The target is a YgiT-type zinc finger domain-containing protein: MVCDICGSEKARIRRITRTYGKGQDLLVIENIPVITCLHCGESYFTAETLHEIERIKLNRKSLAVERFVEVASFT

The starting design was an 88-residue minibinder: GKNEKIKVTLEQELGDYFYARFRAKGLSDEEAIEAALENILKIAKEKDPSKYYTLIAYPFKSKKGRILVQAIAYPTDKKTPEVEIINN

The predicted pose of the binder on its target:
Amino acid sequence: MVCDICGSEKARIRRITRTYGKGQDLLVIENIPVITCLHCGESYFTAETLHEIERIKLNRKSLAVERFVEVASFT
Amino acid sequence: GKNEKIKVTLEQELGDYFYARFRAKGLSDEEAIEAALENILKIAKEKDPSKYYTLIAYPFKSKKGRILVQAIAYPTDKKTPEVEIINN
Repeated sequence: MVCDICGSEKARIRRITRTYGKGQDLLVIENIPVITCLHCGESYFTAETLHEIERIKLNRKSLAVERFVEVASFT
Repeated sequence: GKNEKIKVTLEQELGDYFYARFRAKGLSDEEAIEAALENILKIAKEKDPSKYYTLIAYPFKSKKGRILVQAIAYPTDKKTPEVEIINN
């Protein structure tokens, strides 16, 4: 696909997981499409992807599914 | 000045959300993020100066050390708008 930054056709979509917040307010968003260009080395989100991330963050009680997570901590 | 060292490479509006991508040269990472946030706020205020905005910055660093900042502004009722920087 075409890179928005350098114009090459070597941009590829990768699926990544990001975390938002901390502790008991932690939100995990999976399968986020990030565009990575093999020519210029830049990575970026589309505006549509950023918009969807914000929609999920603001509506997490209806859009997210609860899972158990193991937490380890150094003291 | 900082205006010569940061440039907008993309502007988009989705609903009442403002999105922009900024390229910085010769600024520290912190300076580039601050400049991006100032500029996305200016973009949003030019459209509707009566509103307050939440600001978000996603910094990306290339292998050559150049910084790209994707910034977001959206309306809020809070007179002291929140600012969030997403580093992962």

The site combined a target helix, running through Ala47, Leu50, His51, Glu54 and Lys57, with nearby strand and loop residues, including Tyr20, Tyr44 and Phe45. The binder laid its β-strands across this surface. Its Leu14, Tyr17, Tyr19, Ile72 and Glu84 faced the helix, while its Tyr58, Phe60, Gln70 and Ile86 met the aromatic residues. All structures and binding effects described here were predicted by computation, not measured.

## Phe60Asn/Tyr74Arg

The double mutation Phe60Asn/Tyr74Arg came out far behind the starting design in the prediction. Binder Phe60 had rested against target Ser43 and Phe45, while Tyr74 had only grazed target Glu54 and Leu58. The variant could not be placed reliably on the target. Losing an aromatic contact was a plausible cost, but this variant alone could not separate the mutations.

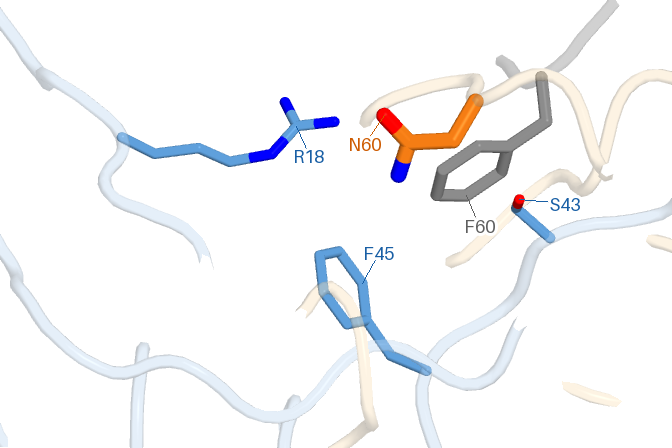
Phe60Asn, laid onto the earlier design's pose near target Arg18, Ser43 and Phe45, with the old side chain gray, the new one orange and target residues blue. Dashes in these pictures mark polar contacts in a single prediction; the text follows the consensus of the predictions, so the two can differ.

## Leu14His/Ile56Lys

Leu14His/Ile56Lys fell behind the starting design. Binder Leu14 had lain against target Ala47, Glu48 and His51, and binder Ile56 against target Glu54. Both mutations put polar groups in place of hydrocarbon, which may have disturbed packing along the helix, although the modelled complex was too uncertain to show new contacts.

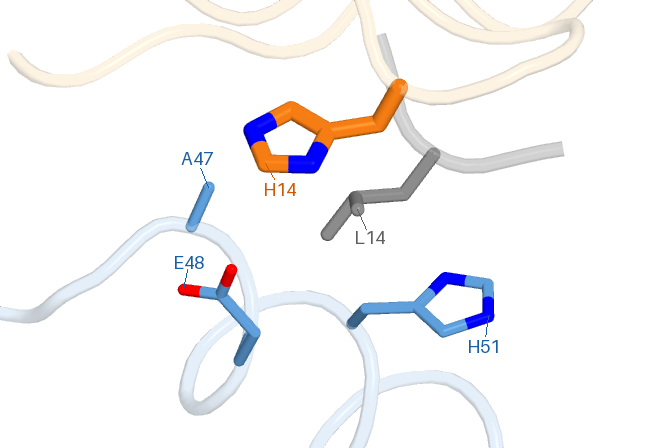
Leu14His beside target Ala47, Glu48 and His51.

## Leu68Lys/Ile72Ala

With Leu68Lys/Ile72Ala, the design dropped far behind the start and had no dependable binding geometry. Binder Leu68 had touched target Ile5, and binder Ile72 had covered target Leu50 and Glu54. Lysine brought a charge to a hydrophobic contact and alanine removed bulk, so either could have contributed.

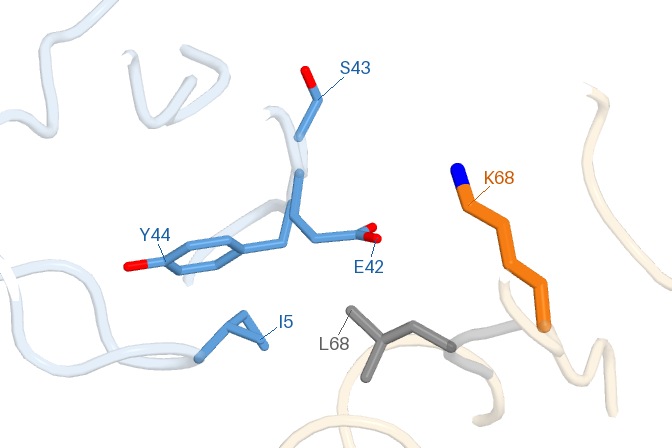
Leu68Lys with target Ile5, Glu42, Ser43 and Tyr44.

## Leu10Lys

Leu10Lys came out ahead in the prediction and became the running best. The leucine, on the binder's first strand, had made no lasting contact, whereas the lysine formed a salt bridge with Asp4 in a target loop. Binder Phe60 also gained contact with target Tyr44. The new charge pair probably helped by putting an idle position to use.

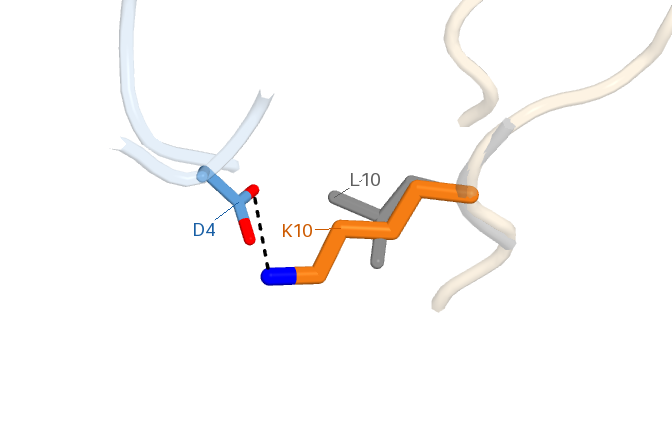
Leu10Lys and target Asp4.

## Tyr58Met

Added to the Leu10Lys design, Tyr58Met finished far behind it. Binder Tyr58, on the third strand, had hydrogen-bonded to target Tyr20 and nestled against Tyr20, Phe45 and Leu50. Methionine is hydrophobic but has neither a flat ring nor a hydroxyl, which may explain why no convincing complex emerged.

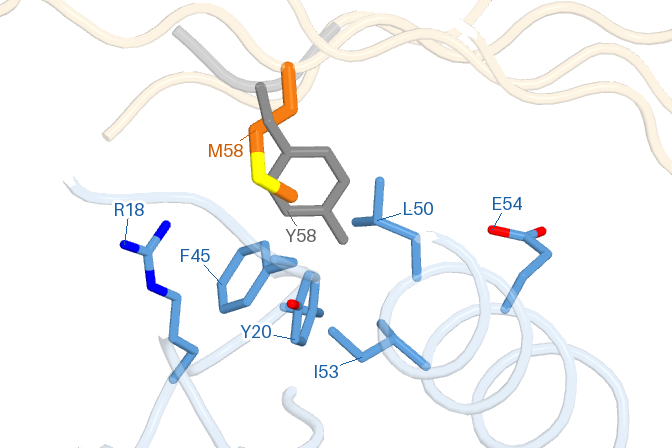
Tyr58Met among target Tyr20, Phe45, Leu50 and their neighbours.

## Tyr17Gln

Tyr17Gln trailed the running best. On the binder's second strand, the tyrosine had leaned on target His51 and Glu54. Glutamine made a hydrogen bond to His51 instead, and binder Tyr74 settled against Glu54. These contacts apparently did not repay the loss of a broad ring over the helix.

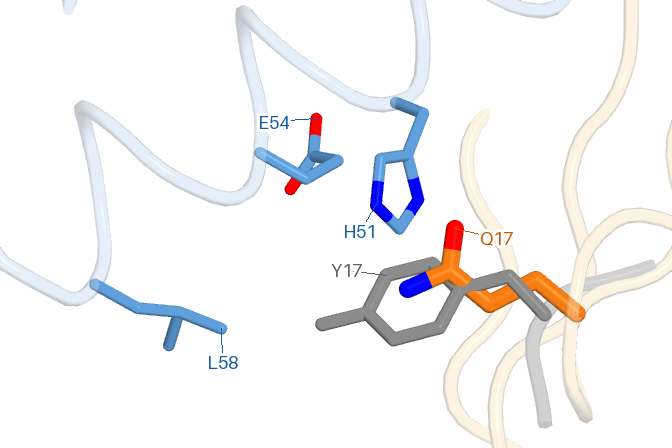
Tyr17Gln facing target His51, Glu54 and Leu58.

## Tyr58Val

The prediction put Tyr58Val far behind the running best. Valine still touched target Phe45, but lost Leu50 and both the packing and the hydrogen bond with Tyr20. Binder Tyr74 gained contacts with target Glu54 without rescuing the variant. Together with the methionine result, this suggested that position 58 needed more than hydrophobicity, probably tyrosine's shape, its hydroxyl or both.

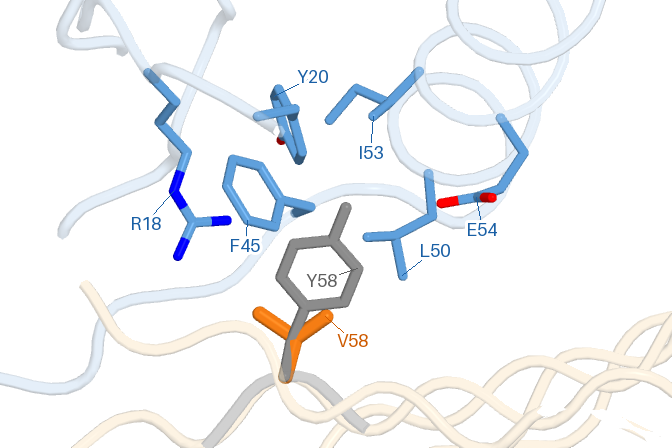
Tyr58Val with target residues including Tyr20, Phe45 and Leu50.

## Leu14Gly/Ile72Tyr

Leu14Gly/Ile72Tyr landed far behind the running best, and its placement on the target was uncertain. Glycine removed the side chain that had met target Ala47, Glu48 and His51, and it also tends to destabilize strands. Tyrosine may have been too bulky where binder Ile72 had met target Leu50. Their separate costs remained unknown.

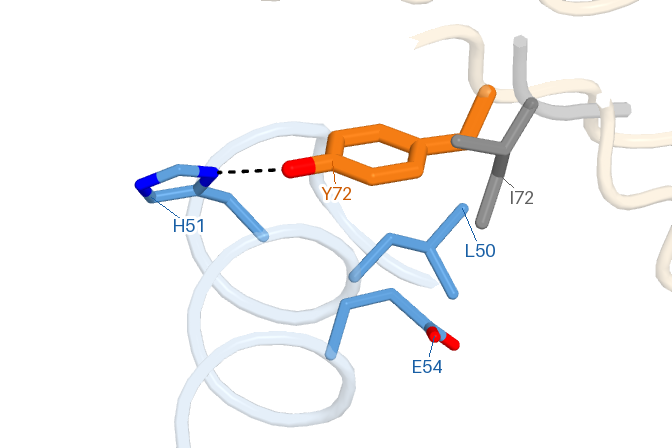
Ile72Tyr opposite target Leu50, His51 and Glu54.

## Ile86Val

Ile86Val came out about level with the running best and was not kept. Both side chains, on the binder's fifth strand, rested against target Tyr20. Valine retains isoleucine's branched, nonpolar character, and the missing carbon seemed to matter little.

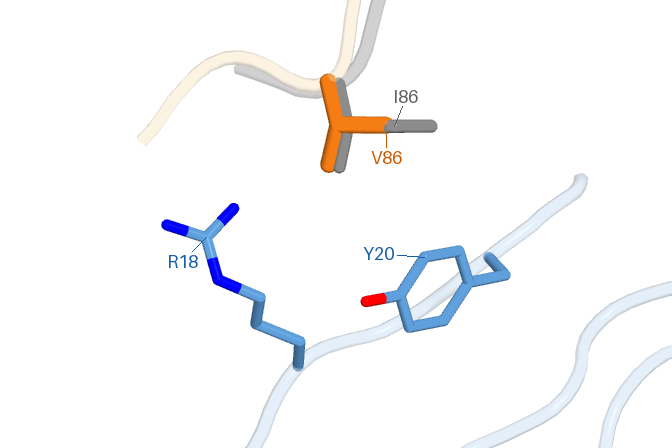
Ile86Val near target Arg18 and Tyr20.

## Gln70Ile

Gln70Ile placed behind the running best. Binder Gln70, on the fourth strand, had contacted target Tyr44, Phe45 and Leu50 and hydrogen-bonded to the Phe45 backbone. Isoleucine kept only the Tyr44 contact. Binder Tyr19 also lost its hold on target His51, although binder Gln12 and Tyr74 gained hydrogen bonds to target Glu48 and Glu54, respectively. Glutamine's reach and amide tip probably suited this spot, where a polar backbone group lay among hydrophobic side chains.

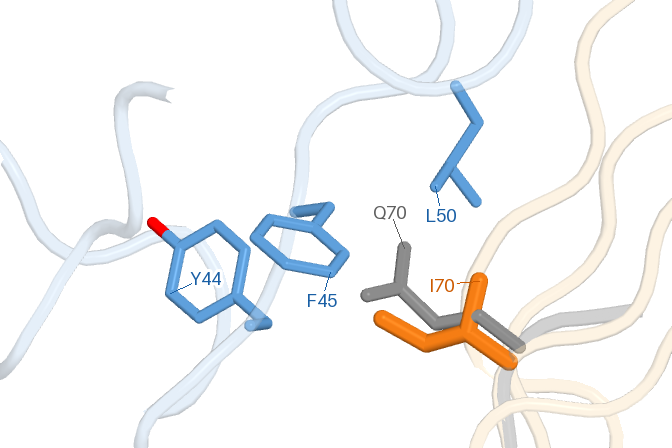
Gln70Ile beside target Tyr44, Phe45 and Leu50.

## Tyr74Pro

Tyr74Pro left the prediction essentially unchanged, so Leu10Lys remained the running best. Tyrosine had only brushed target Glu54 and Leu58, and proline scarcely reached Glu54. Elsewhere, the backbone of binder Asn87 gained a hydrogen bond to target Arg18, while binder Tyr19 lost its contacts with target His51. Proline usually suits strands poorly, so the tie suggested that the tyrosine had contributed little.

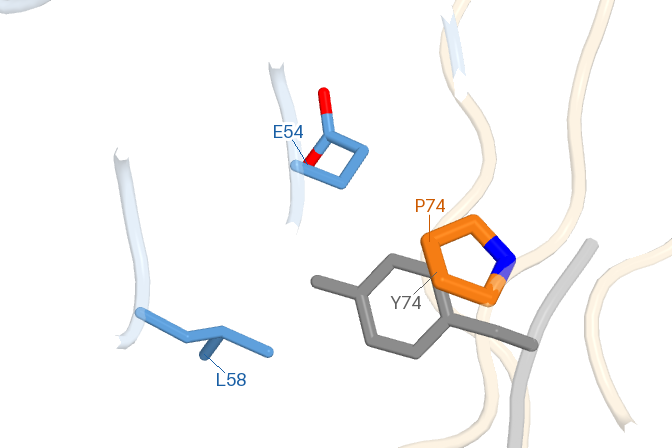
Tyr74Pro with target Glu54 and Leu58.

## Lys10His/Asp29Lys

Lys10His/Asp29Lys moved ahead of the running best, and both mutations were carried forward. Histidine gave up the salt bridge to target Asp4 and only skimmed target Ala47. Position 29, on the binder's helix, had no persistent target contact before or after.

Elsewhere, binder Gln12 gained a hydrogen bond to target Glu48, and binder Asn88 hydrogen-bonded to target Thr19. Binder Tyr19 lost its bond to the target His51 backbone, and binder Phe60 parted from target Tyr44. These mixed changes did not clearly explain the gain, and neither mutation could be credited alone.

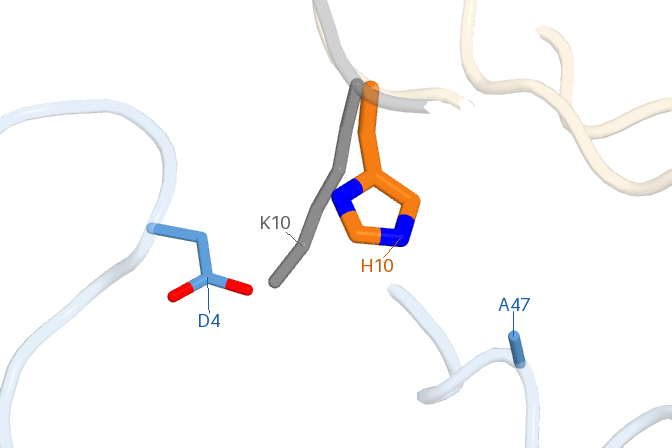
Lys10His with target Asp4 and Ala47.

## Tyr74Arg

Tyr74Arg came out ahead and joined His10 and Lys29 in the running best. Where tyrosine had hardly met target Glu54, arginine formed a salt bridge with it and lay against target Leu58. Its long chain and charged tip apparently outweighed any repulsion from nearby target Lys57. This pointed to Phe60Asn as the likelier cause of the first variant's setback, although the backgrounds differed.

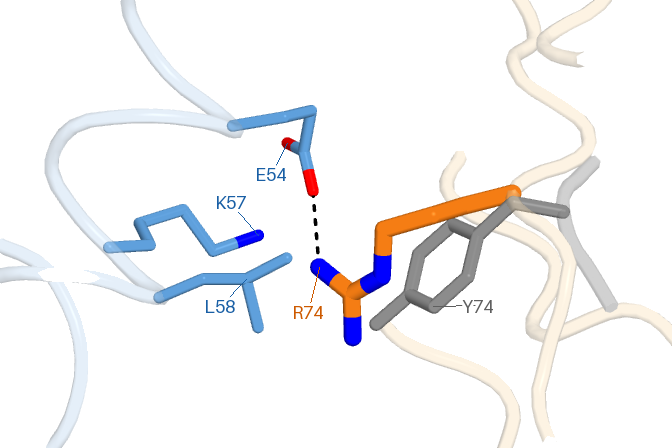
Tyr74Arg alongside target Glu54, Lys57 and Leu58.

## Leu14Arg

Leu14Arg fell behind the new running best. Arginine kept contact with target His51 but lost leucine's contacts with Ala47 and Glu48. Binder Ile72 also lost target Glu54, while binder Arg21 gained target Tyr44. No salt bridge to Glu48 appeared, so a close nonpolar fit seemed more useful here than an opposite charge.

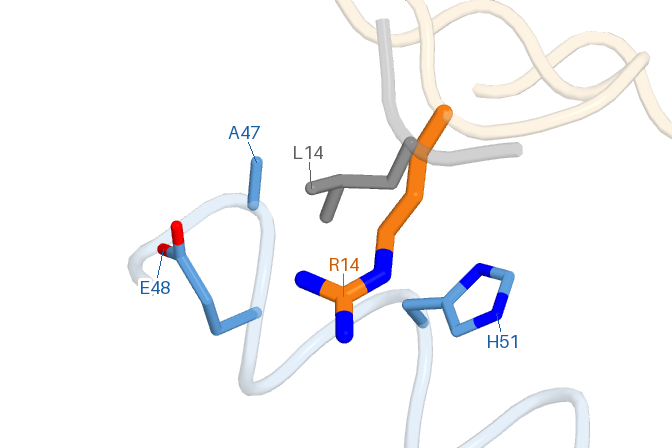
Leu14Arg facing target Ala47, Glu48 and His51.

## Leu14Gln/Glu84Leu

The pair Leu14Gln/Glu84Leu ended far behind the running best. Like arginine, glutamine at position 14 retained only target His51. Binder Glu84 had formed a salt bridge with target Lys57, which leucine could only graze. Reduced packing and a lost charge pair may both have mattered, in unknown proportions.

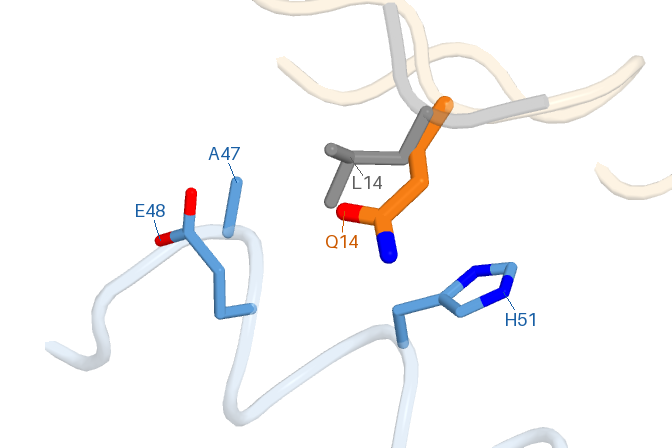
Leu14Gln near target Ala47, Glu48 and His51.

## Leu14Ile

Leu14Ile roughly tied with the running best and was not adopted. Isoleucine preserved leucine's contacts with target Ala47, Glu48 and His51. This supported the inference that the position favored a branched hydrocarbon of about this size, with some freedom in its exact shape.

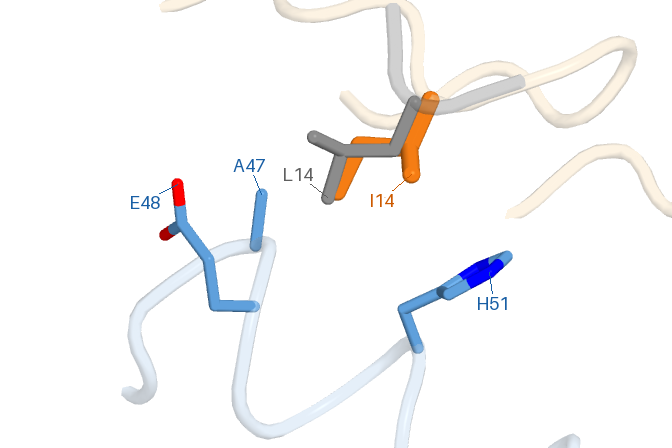
Leu14Ile with target Ala47, Glu48 and His51.

## The overall best and what the target favors

The best design differed from the start by Leu10His/Asp29Lys/Tyr74Arg and came out far ahead of it, with a confidently predicted interface.

Its sequence was: GKNEKIKVTHEQELGDYFYARFRAKGLSKEEAIEAALENILKIAKEKDPSKYYTLIAYPFKSKKGRILVQAIARPTDKKTPEVEIINN

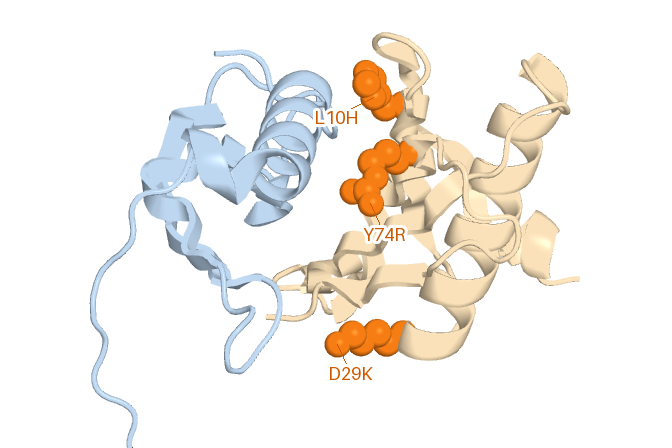
The whole final complex, with the target pale blue, the binder pale orange and side chains that differ from the start as orange spheres.

The predictions favored a sheet that covered both the target's aromatic patch and its helix. At the patch, they preferred tyrosine at binder position 58, reaching target Tyr20, Phe45 and Leu50, and glutamine at 70, hydrogen-bonding to the Phe45 backbone. Along the helix, they preferred leucine or isoleucine at binder position 14 and tyrosine's ring at 17. Binder Phe60, Leu68 and Ile72 looked worth keeping, though they were changed only in pairs. Binder Tyr19 contacted the helix but was never varied, and position 86 accepted either isoleucine or valine.

Charge was favored where it found a partner, as with binder Arg74 against target Glu54 and, less certainly, binder Glu84 against target Lys57. Binder His10 and Lys29 were supported only as a pair. The predictions argued against giving up the tyrosines at binder positions 17 and 58, putting polar or charged side chains at 14, and replacing the amide at 70 with plain hydrocarbon.